The target is the delta subunit of ATP synthase from Bacillales, which helps connect the enzyme's catalytic head to its peripheral stalk. The site considered here is a surface of helices and adjoining loops, with a mixture of nonpolar, polar and charged side chains.

Target sequence: MSSGVAKRYARALFEVAKERGLIEQIESELKDIVAAVESNQELGKILTHNQISIESKEQLLKDLFGAHVAAETLNFLSVLIDNGREHELGEIATAYVAMANEARGVADAVVTTAKPLGEEEVNELAAQFGKKVNKTLRVQTVVDPAILGGVVVRIGDRLYDGSIKRKLEQFAHQ

The starting binder is a 64-residue minibinder: PPERISRAAFVEAINAYIGIILEARALGFPDGSPEMERAREAARRVFRKIARADREERRRRRRR

Predicted starting complex, target first:
């Protein structure tokens, strides 16, 4: 769960994004920034270093991200540095993504199968289950041979378990 | 808005940039010095080269 601080920052950014029609753009930009910080331990150390001036940290952000993100996103990163909240960036991005998903009627789904699915099969399952939950699904696939066959679909806290393993377990406990 | 590069290329470009800055700091160049500014310019150049190579590779794949 995101902290209350992270949610407040994410809400503030989301409201700016909504007002300016940039919700999806800023979402993508936040994901890229988080990926960069998570992949480079030294970037994170530089951003939190107490002997590096705020001005130098902000110039670094401009050099790294200025050509790839909206001015709103870059300004937001500067605010985080000004307030000593750069360590919250991951949780802020997570909260922002949840707000963006809510606004557009999108749900994340995990589809588990015993064998890999082709792209067309994934699209068909996304459409089918999207109709069931009245949302557009963004699908991640997982291969788990232990289910033996069939499909397990998780959408938020909902589980649709159509695996062969479950059917055999149900038969065994009749 | 410019064509976005792949996330993998973006991470590579960030790592290259940071490596150059860290080398300059290890040599003791202070923030704001001419030497540090030259290092930033070199780091920007490497960043842009990686980004351009990624965009050219993606264009070639779309033309197939």
């Amino acid at each position: 769960m995101s902290s209350g601080v992270a949610k407040r920052y994410a809400r503030a950014l989301f409201e700016v994004a909504k007002e300016r029609g940039l919700i999806e753009q800023i979402e993508s930009e936040l994901k890229d920034i988080v990926a960069a910080v998570e992949s480079n331990q030294e970037l994170g150390k530089i951003l939190t270093h107490n002997q590096i001036s705020i001005e130098s940290k902000e110039q670094l952000l401009k050099d790294l991200f200025g050509a790839h993100v909206a001015a709103e996103t870059l300004n937001f990163l500067s605010v985080l540095i000004d307030n000593g909240r750069e360590h919250e960036l991951g949780e802020i991005a997570t909260a922002y993504v949840a707000m963006a998903n809510e606004a557009r009627g999108v749900a994340d789904a995990v589809v588990t199968t015993a064998k890999p699915l082709g792209e067309e099969e994934v699209n068909e399952l996304a459409a089918q289950f999207g109709k069931k939950v009245n949302k557009t699904l963004r699908v991640q696939t997982v291969v788990d041979p232990a289910i033996l066959g069939g499909v397990v679909v998780r959408i938020g806290d909902r589980l649709y378990d159509g695996s062969i393993k479950r059917k055999l377990e149900q038969f065994a406990h009749q | 808005p410019p064509e976005r590069i792949s996330r993998a290329a973006f991470v590579e470009a960030i790592n290259a940039y940071i490596g150059i800055i860290l080398e300059a700091r290890a040599l003791g160049f202070p923030d704001g010095s001419p030497e540090m500014e030259r290092a930033r310019e070199a780091a920007r150049r490497v960043f842009r080269k990686i980004a351009r190579a990624d965009r050219e590779e993606r264009r070639r794949r779309r033309r197939r």

All structures and effects on binding described here are computed, so treat them as plausible estimates rather than measurements. Each design makes one edit to the template, meaning the best binder so far. The starting binder cannot be placed on the target with confidence.

## Design 1: position 31

Computationally, the binder with aspartate 31 changed to glutamate binds comparably to the template. The edit lengthens a loop side chain and keeps its negative charge. Neither version has a reliable pose, so there are no contacts to interpret, and Asp31 stays.

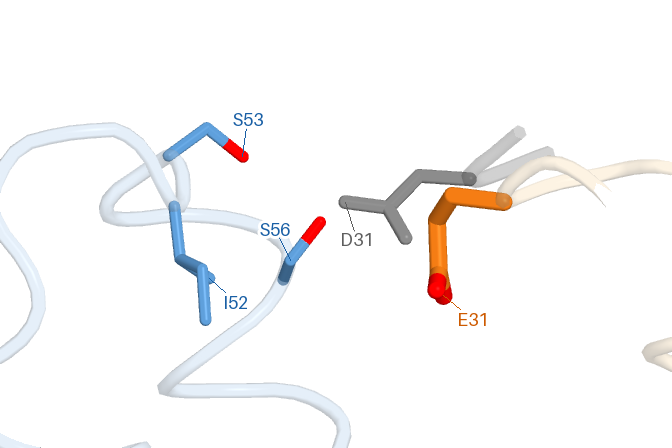
Aspartate 31 to glutamate, with the old side chain in gray, the new one in orange, and target Ile52, Ser53 and Ser56 in blue. The close-ups each come from a single predicted structure, whose polar contacts are dashed; the text goes by what most predictions agree on, which may be fewer bonds.

## Design 2: position 14

Judged against the template, isoleucine 14 to valine improves predicted binding. The binder now takes a definite pose, with Val14, in its first helix, resting against target Ala36 and Leu64. Valine is one carbon smaller and still nonpolar, which suggests that space here is limited. This design becomes the template.

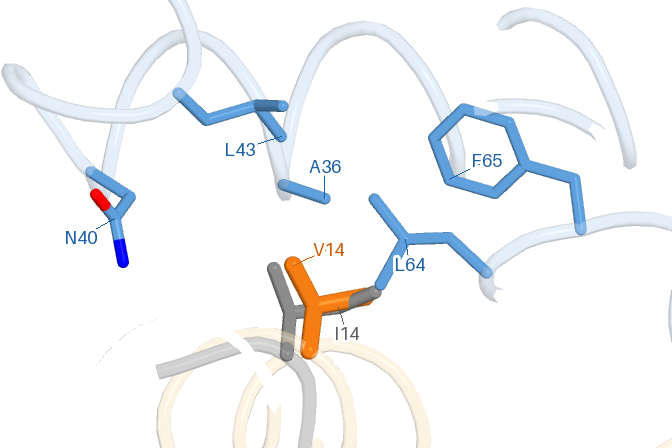
Isoleucine 14 to valine, with target Ala36, Asn40, Leu43, Leu64 and Phe65.

## Design 3: position 14

The valine 14 to threonine variant is expected to bind less tightly than the template. Where valine meets target Ala36 and Leu64, threonine leaves the binder's placement uncertain. The two have nearly the same shape, so the likely cost is putting a hydroxyl on a nonpolar surface. Val14 stays.

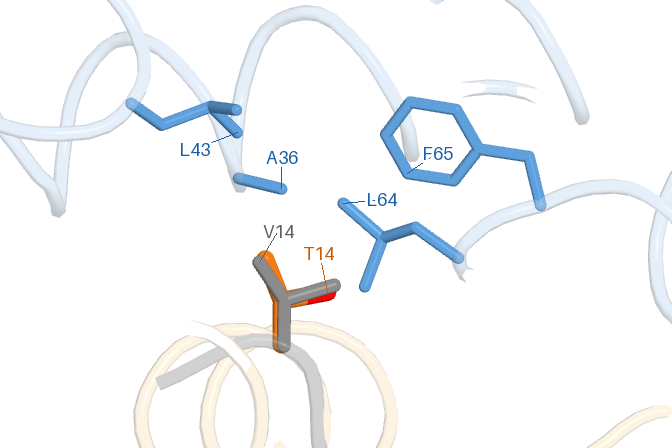
Valine 14 to threonine, with target Ala36, Leu43, Leu64 and Phe65.

## Design 4: position 10

The predicted effect of phenylalanine 10 to valine is about neutral. From the first helix, phenylalanine reaches target Asp32, Ala36, Phe65 and His68, while valine reaches only Asp32. New contacts may compensate: binder Arg7 hydrogen-bonds to the backbone of target Ser28, and binder Val14 meets target Phe65. The template is unchanged.

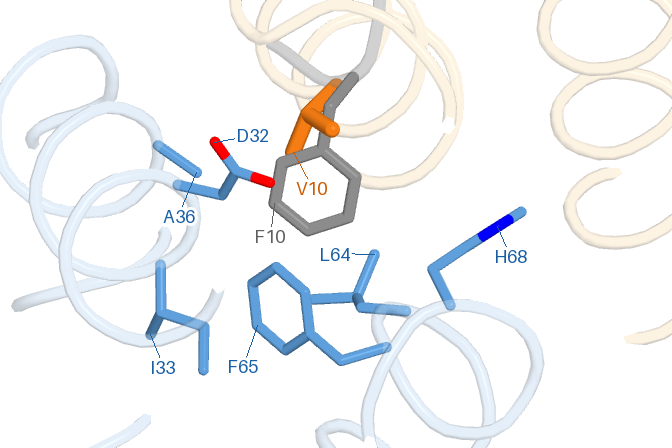
Phenylalanine 10 to valine, with target Asp32, Ala36, Phe65 and His68.

## Design 5: position 1

In this binder, proline 1 to lysine hardly alters modelled binding. The terminal proline only grazes target Gln25, whereas lysine hydrogen-bonds to the backbone of target Val69, and binder Ile18 picks up target Ile46. A bond at a mobile chain end may be worth little. Pro1 stays.

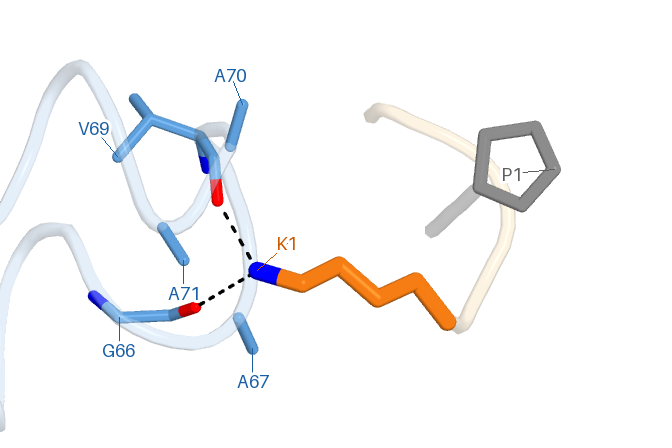
Proline 1 to lysine, with the old binder laid onto the new pose near target Ala67, Val69 and Ala70.

## Design 6: position 11

The binder carrying valine 11 to tyrosine is computed to bind much like the template. In the first helix, valine touches target Ala35, and the larger ring adds Ala36. Binder Ile18, Arg25 and Asp31 also gain contacts with target Ile46, Ile52 and Ser53, respectively. However, binder Arg7 stops packing against target Lys31, Asp32 and Ala35, so gains and losses may cancel. Val11 stays.

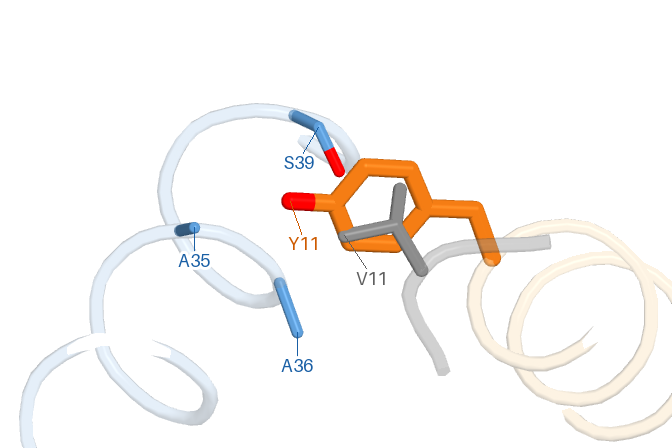
Valine 11 to tyrosine, with target Ala35, Ala36 and Ser39.

## Design 7: position 7

Relative to the template, arginine 7 to aspartate diminishes predicted binding. This first-helix arginine lies along target Lys31, Asp32 and Ala35 and forms a salt bridge with Asp32. The variant has no dependable pose, probably because a short acidic side chain replaces that attraction with repulsion. Arg7 stays.

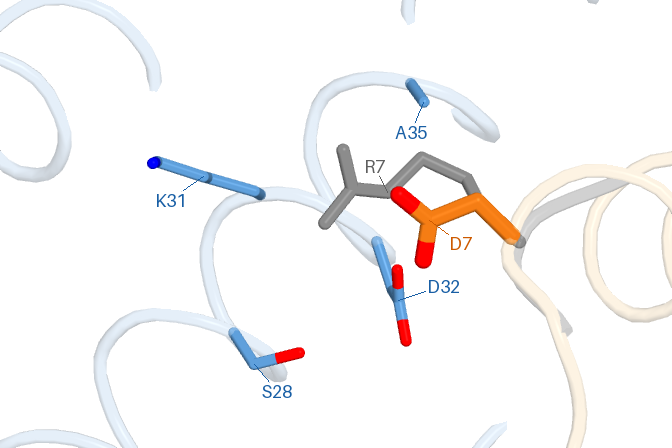
Arginine 7 to aspartate, laid onto the template's pose beside target Ser28, Lys31, Asp32 and Ala35.

## Design 8: position 19

Taken alone, the glycine 19 to serine variant may well bind as tightly as the template, according to the prediction. Although the position is in the first helix, neither residue makes lasting contact with the target, so the added hydroxyl has no evident partner there. The edit is not kept.

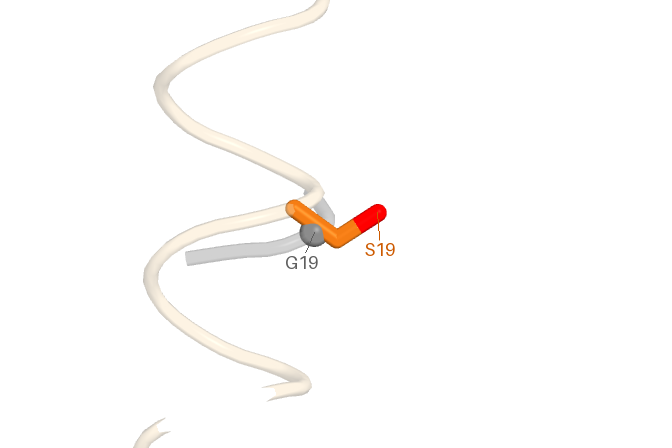
Glycine 19 to serine, with no target residue close enough to be drawn.

## Design 9: position 10

The computed effect of phenylalanine 10 to serine is detrimental. The ring's packing against target Asp32, Ala36, Phe65 and His68 gives way to an uncertain pose. Since valine is tolerated here, the ring itself seems dispensable, and serine is probably too small or too polar. The template keeps Phe10.

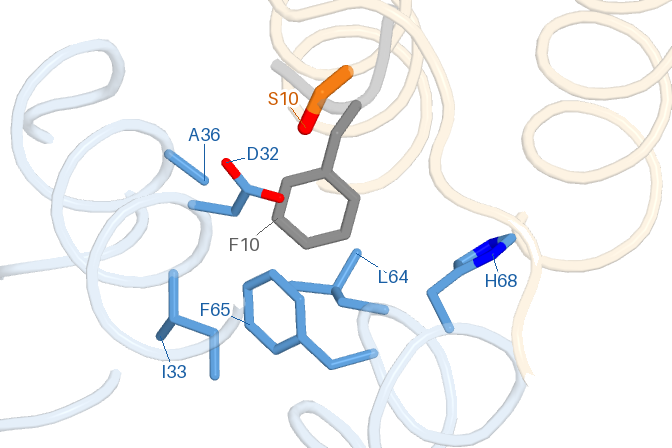
Phenylalanine 10 to serine, with target Asp32, Ala36, Phe65 and His68.

## Design 10: position 47

In this binder, phenylalanine 47 to tyrosine boosts predicted binding. Both rings reach from the second helix to target Leu64, but tyrosine also hydrogen-bonds to that residue's backbone. Adding a bond while preserving the packing plausibly explains the gain. Elsewhere, binder Val11 gains target Ala36, and binder Asn15 replaces Ile18 against target Asn40. Tyr47 joins the template.

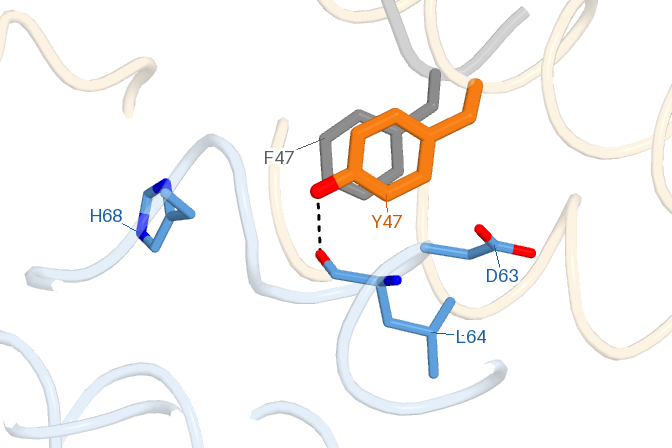
Phenylalanine 47 to tyrosine, with target Asp63, Leu64 and His68.

## Design 11: position 31

Computationally, the binder carrying aspartate 31 to lysine compares unfavorably with the template. The loop aspartate brushes target Ile52 and Ser56, and lysine brushes only Ser56, while binder Ile18 regains target Asn40. The charge reversal may matter, but these contacts do not explain the result. Asp31 stays.

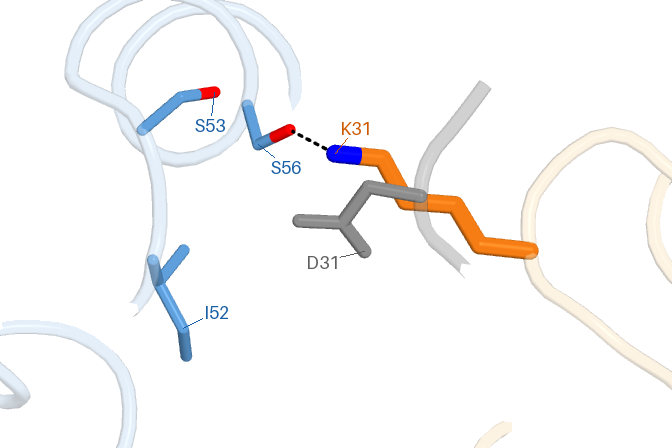
Aspartate 31 to lysine, with target Ile52, Ser53 and Ser56.

## Design 12: position 4

Judged against the template, arginine 4 to leucine weakens modelled binding. From the binder's opening loop, arginine hydrogen-bonds to target Ser28, lies against Glu29 and forms a salt bridge with Asp32. Leucine finds no steady partner, presumably because it is ill suited to this polar, acidic patch. Binder Val11 also loses target Ala36. Arg4 stays.

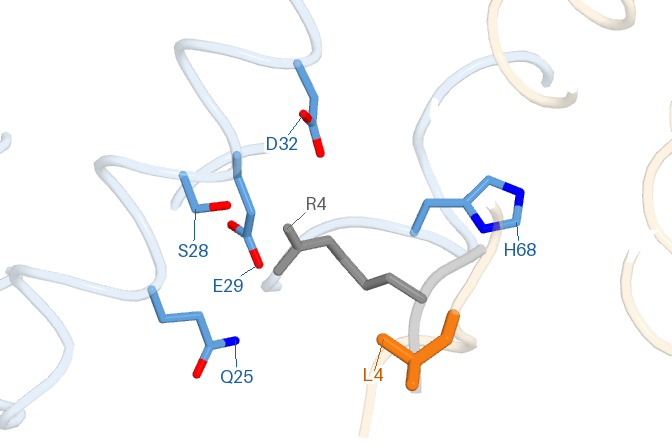
Arginine 4 to leucine, with target Ser28, Glu29 and Asp32.

## Design 13: position 10

The phenylalanine 10 to methionine variant is predicted to bind far more tightly than the template. Methionine keeps target Asp32, Phe65 and His68 but gives up Ala36. Binder Pro2 now meets target His68, and the backbone of binder Glu3 hydrogen-bonds to target His68 and to the backbone of target Ala67.

Meanwhile, binder Arg4 loses its bonds to target Ser28 and Asp32, and binder Asn15 stops packing against target Asn40. Flexible, nonpolar methionine may let the binder's opening loop settle against the target's loop, outweighing those losses. Met10 is carried forward.

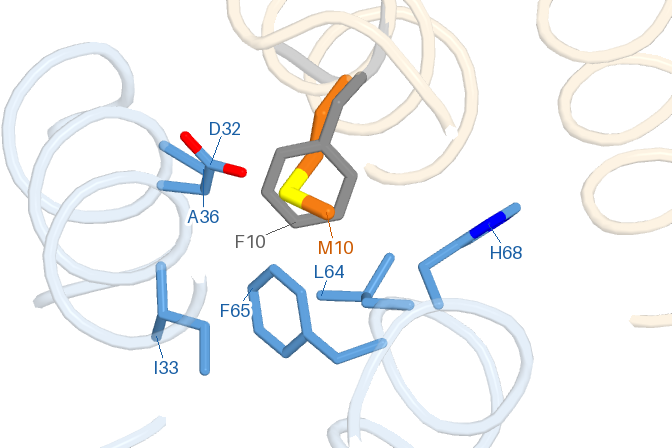
Phenylalanine 10 to methionine, with target Asp32, Ala36, Phe65 and His68.

## Design 14: position 5

The expected effect of isoleucine 5 to valine on binding is unfavorable. Both loop residues touch target His68, so the contacts offer no clear explanation, although the shorter valine may cover the ring less fully. Ile5 stays.

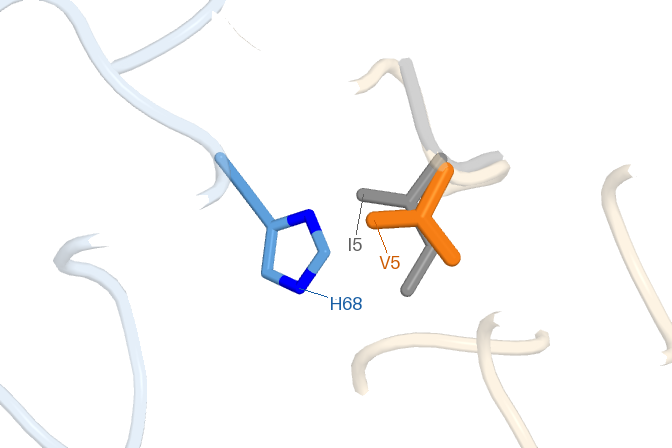
Isoleucine 5 to valine, with target His68.

## Design 15: position 5

Here, isoleucine 5 to histidine sharply reduces predicted binding. Histidine still touches target His68, and binder Ile18 gains target Ile46. However, binder Pro2 leaves target His68 and Val69, and binder Glu3 loses its backbone bond to target Ala67. Together with the valine result, this suggests that isoleucine's nonpolar bulk suits the loop. The edit is discarded.

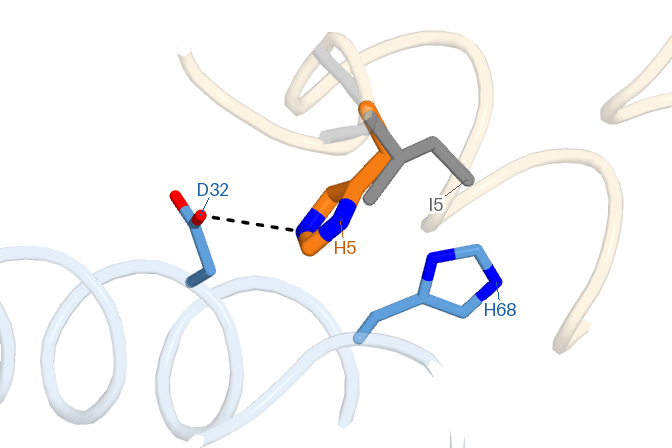
Isoleucine 5 to histidine, with target Asp32 and His68.

## Design 16: position 47

The binder carrying tyrosine 47 to aspartate is computed to bind far less well than the template. Aspartate keeps contact with target His68 and hydrogen-bonds to it, but loses both the packing and the backbone bond at target Leu64. Binder Pro2 also leaves target His68 and Val69, and binder Glu3 loses its bond to target Ala67. A short, charged group apparently cannot replace the ring. Tyr47 stays.

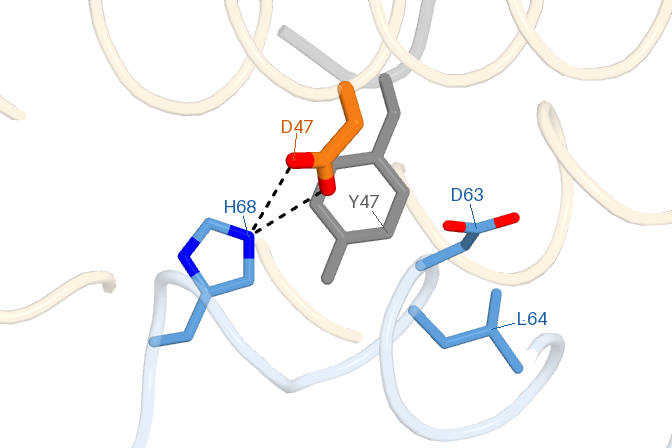
Tyrosine 47 to aspartate, with target Asp63, Leu64 and His68.

## Design 17: position 2

Compared with the template, proline 2 to phenylalanine gives weaker predicted binding. Proline sits against target His68 and Val69, whereas phenylalanine retains only His68, and binder Met10 loses its own contact with that histidine. Proline's compact, rigid ring may shape the loop better. Pro2 stays.

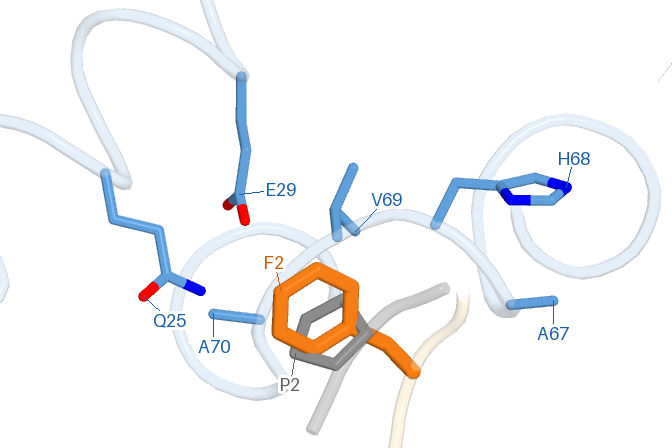
Proline 2 to phenylalanine, with target Ala67, His68, Val69 and Ala70.

## Design 18: position 45

Taken alone, the arginine 45 to glutamine variant is expected to bind about as tightly as the template. Neither residue consistently reaches the target from this spot in the second helix, so its charge seems to matter little. The template is unchanged.

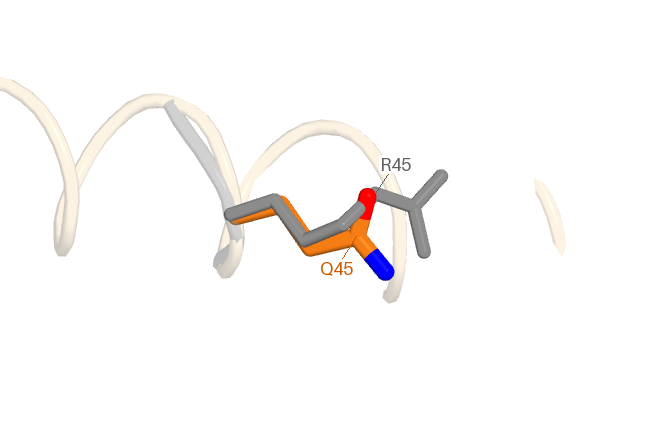
Arginine 45 to glutamine, with no target residue near enough to be drawn.

## Design 19: position 17

The modelled effect of tyrosine 17 to leucine is strongly detrimental. This first-helix tyrosine lies against target Leu60, Asp63 and Leu64 and hydrogen-bonds to Asp63. With leucine, the binder cannot be reliably placed. Ring and hydroxyl disappear together, so either or both may be responsible. Tyr17 stays.

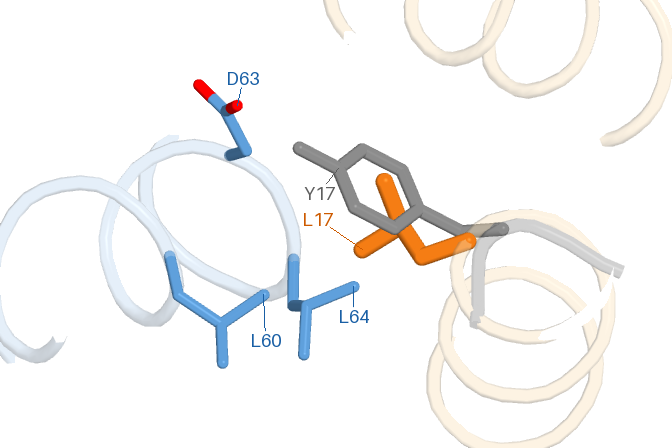
Tyrosine 17 to leucine, laid onto the template's pose beside target Leu60, Asp63 and Leu64.

## What the predictions favor

The best binder overall is design 13: PPERISRAAMVEAVNAYIGIILEARALGFPDGSPEMERAREAARRVYRKIARADREERRRRRRR

It combines isoleucine 14 to valine, phenylalanine 47 to tyrosine and phenylalanine 10 to methionine. It is predicted to bind far better than the starting binder, and its interface is modelled with confidence.

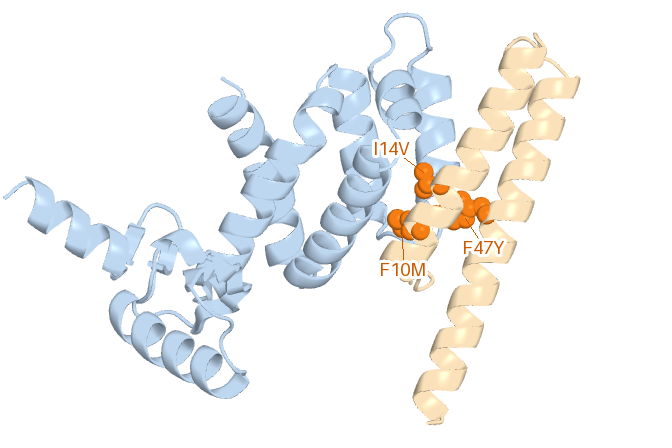
The final complex, with the target in pale blue, the binder in pale orange, and side chains that differ from the start as orange spheres.

The predictions favor a nonpolar center in which fit matters more than size: a flexible methionine at binder position 10, against target Phe65 and His68, and a small valine at 14, against target Ala36 and Leu64. Beside these, they favor tyrosines that both pack and hydrogen-bond, with binder Tyr17 bonding to target Asp63 and binder Tyr47 to the backbone of target Leu64.

Positive side chains suit the site's aspartates. Binder Arg7 pairs with target Asp32, and binder Arg44 with target Asp63, though no edit tests the latter pair. In the binder's opening loop, Pro2, the Glu3 backbone and Ile5 engage the target's loop from Ala67 to Val69. Arginine is preferred to leucine at binder position 4, although that comparison precedes Met10.

The changes to avoid in the binder, by these predictions, are small polar residues at 10 or 14, extra bulk at 14, aspartate at 7 or 47, lysine at 31, loss of the tyrosine at 17, and replacements for Pro2 or Ile5 that alter the loop's fit. Edits at positions with no steady target contact, such as 19 and 45, are expected to offer little.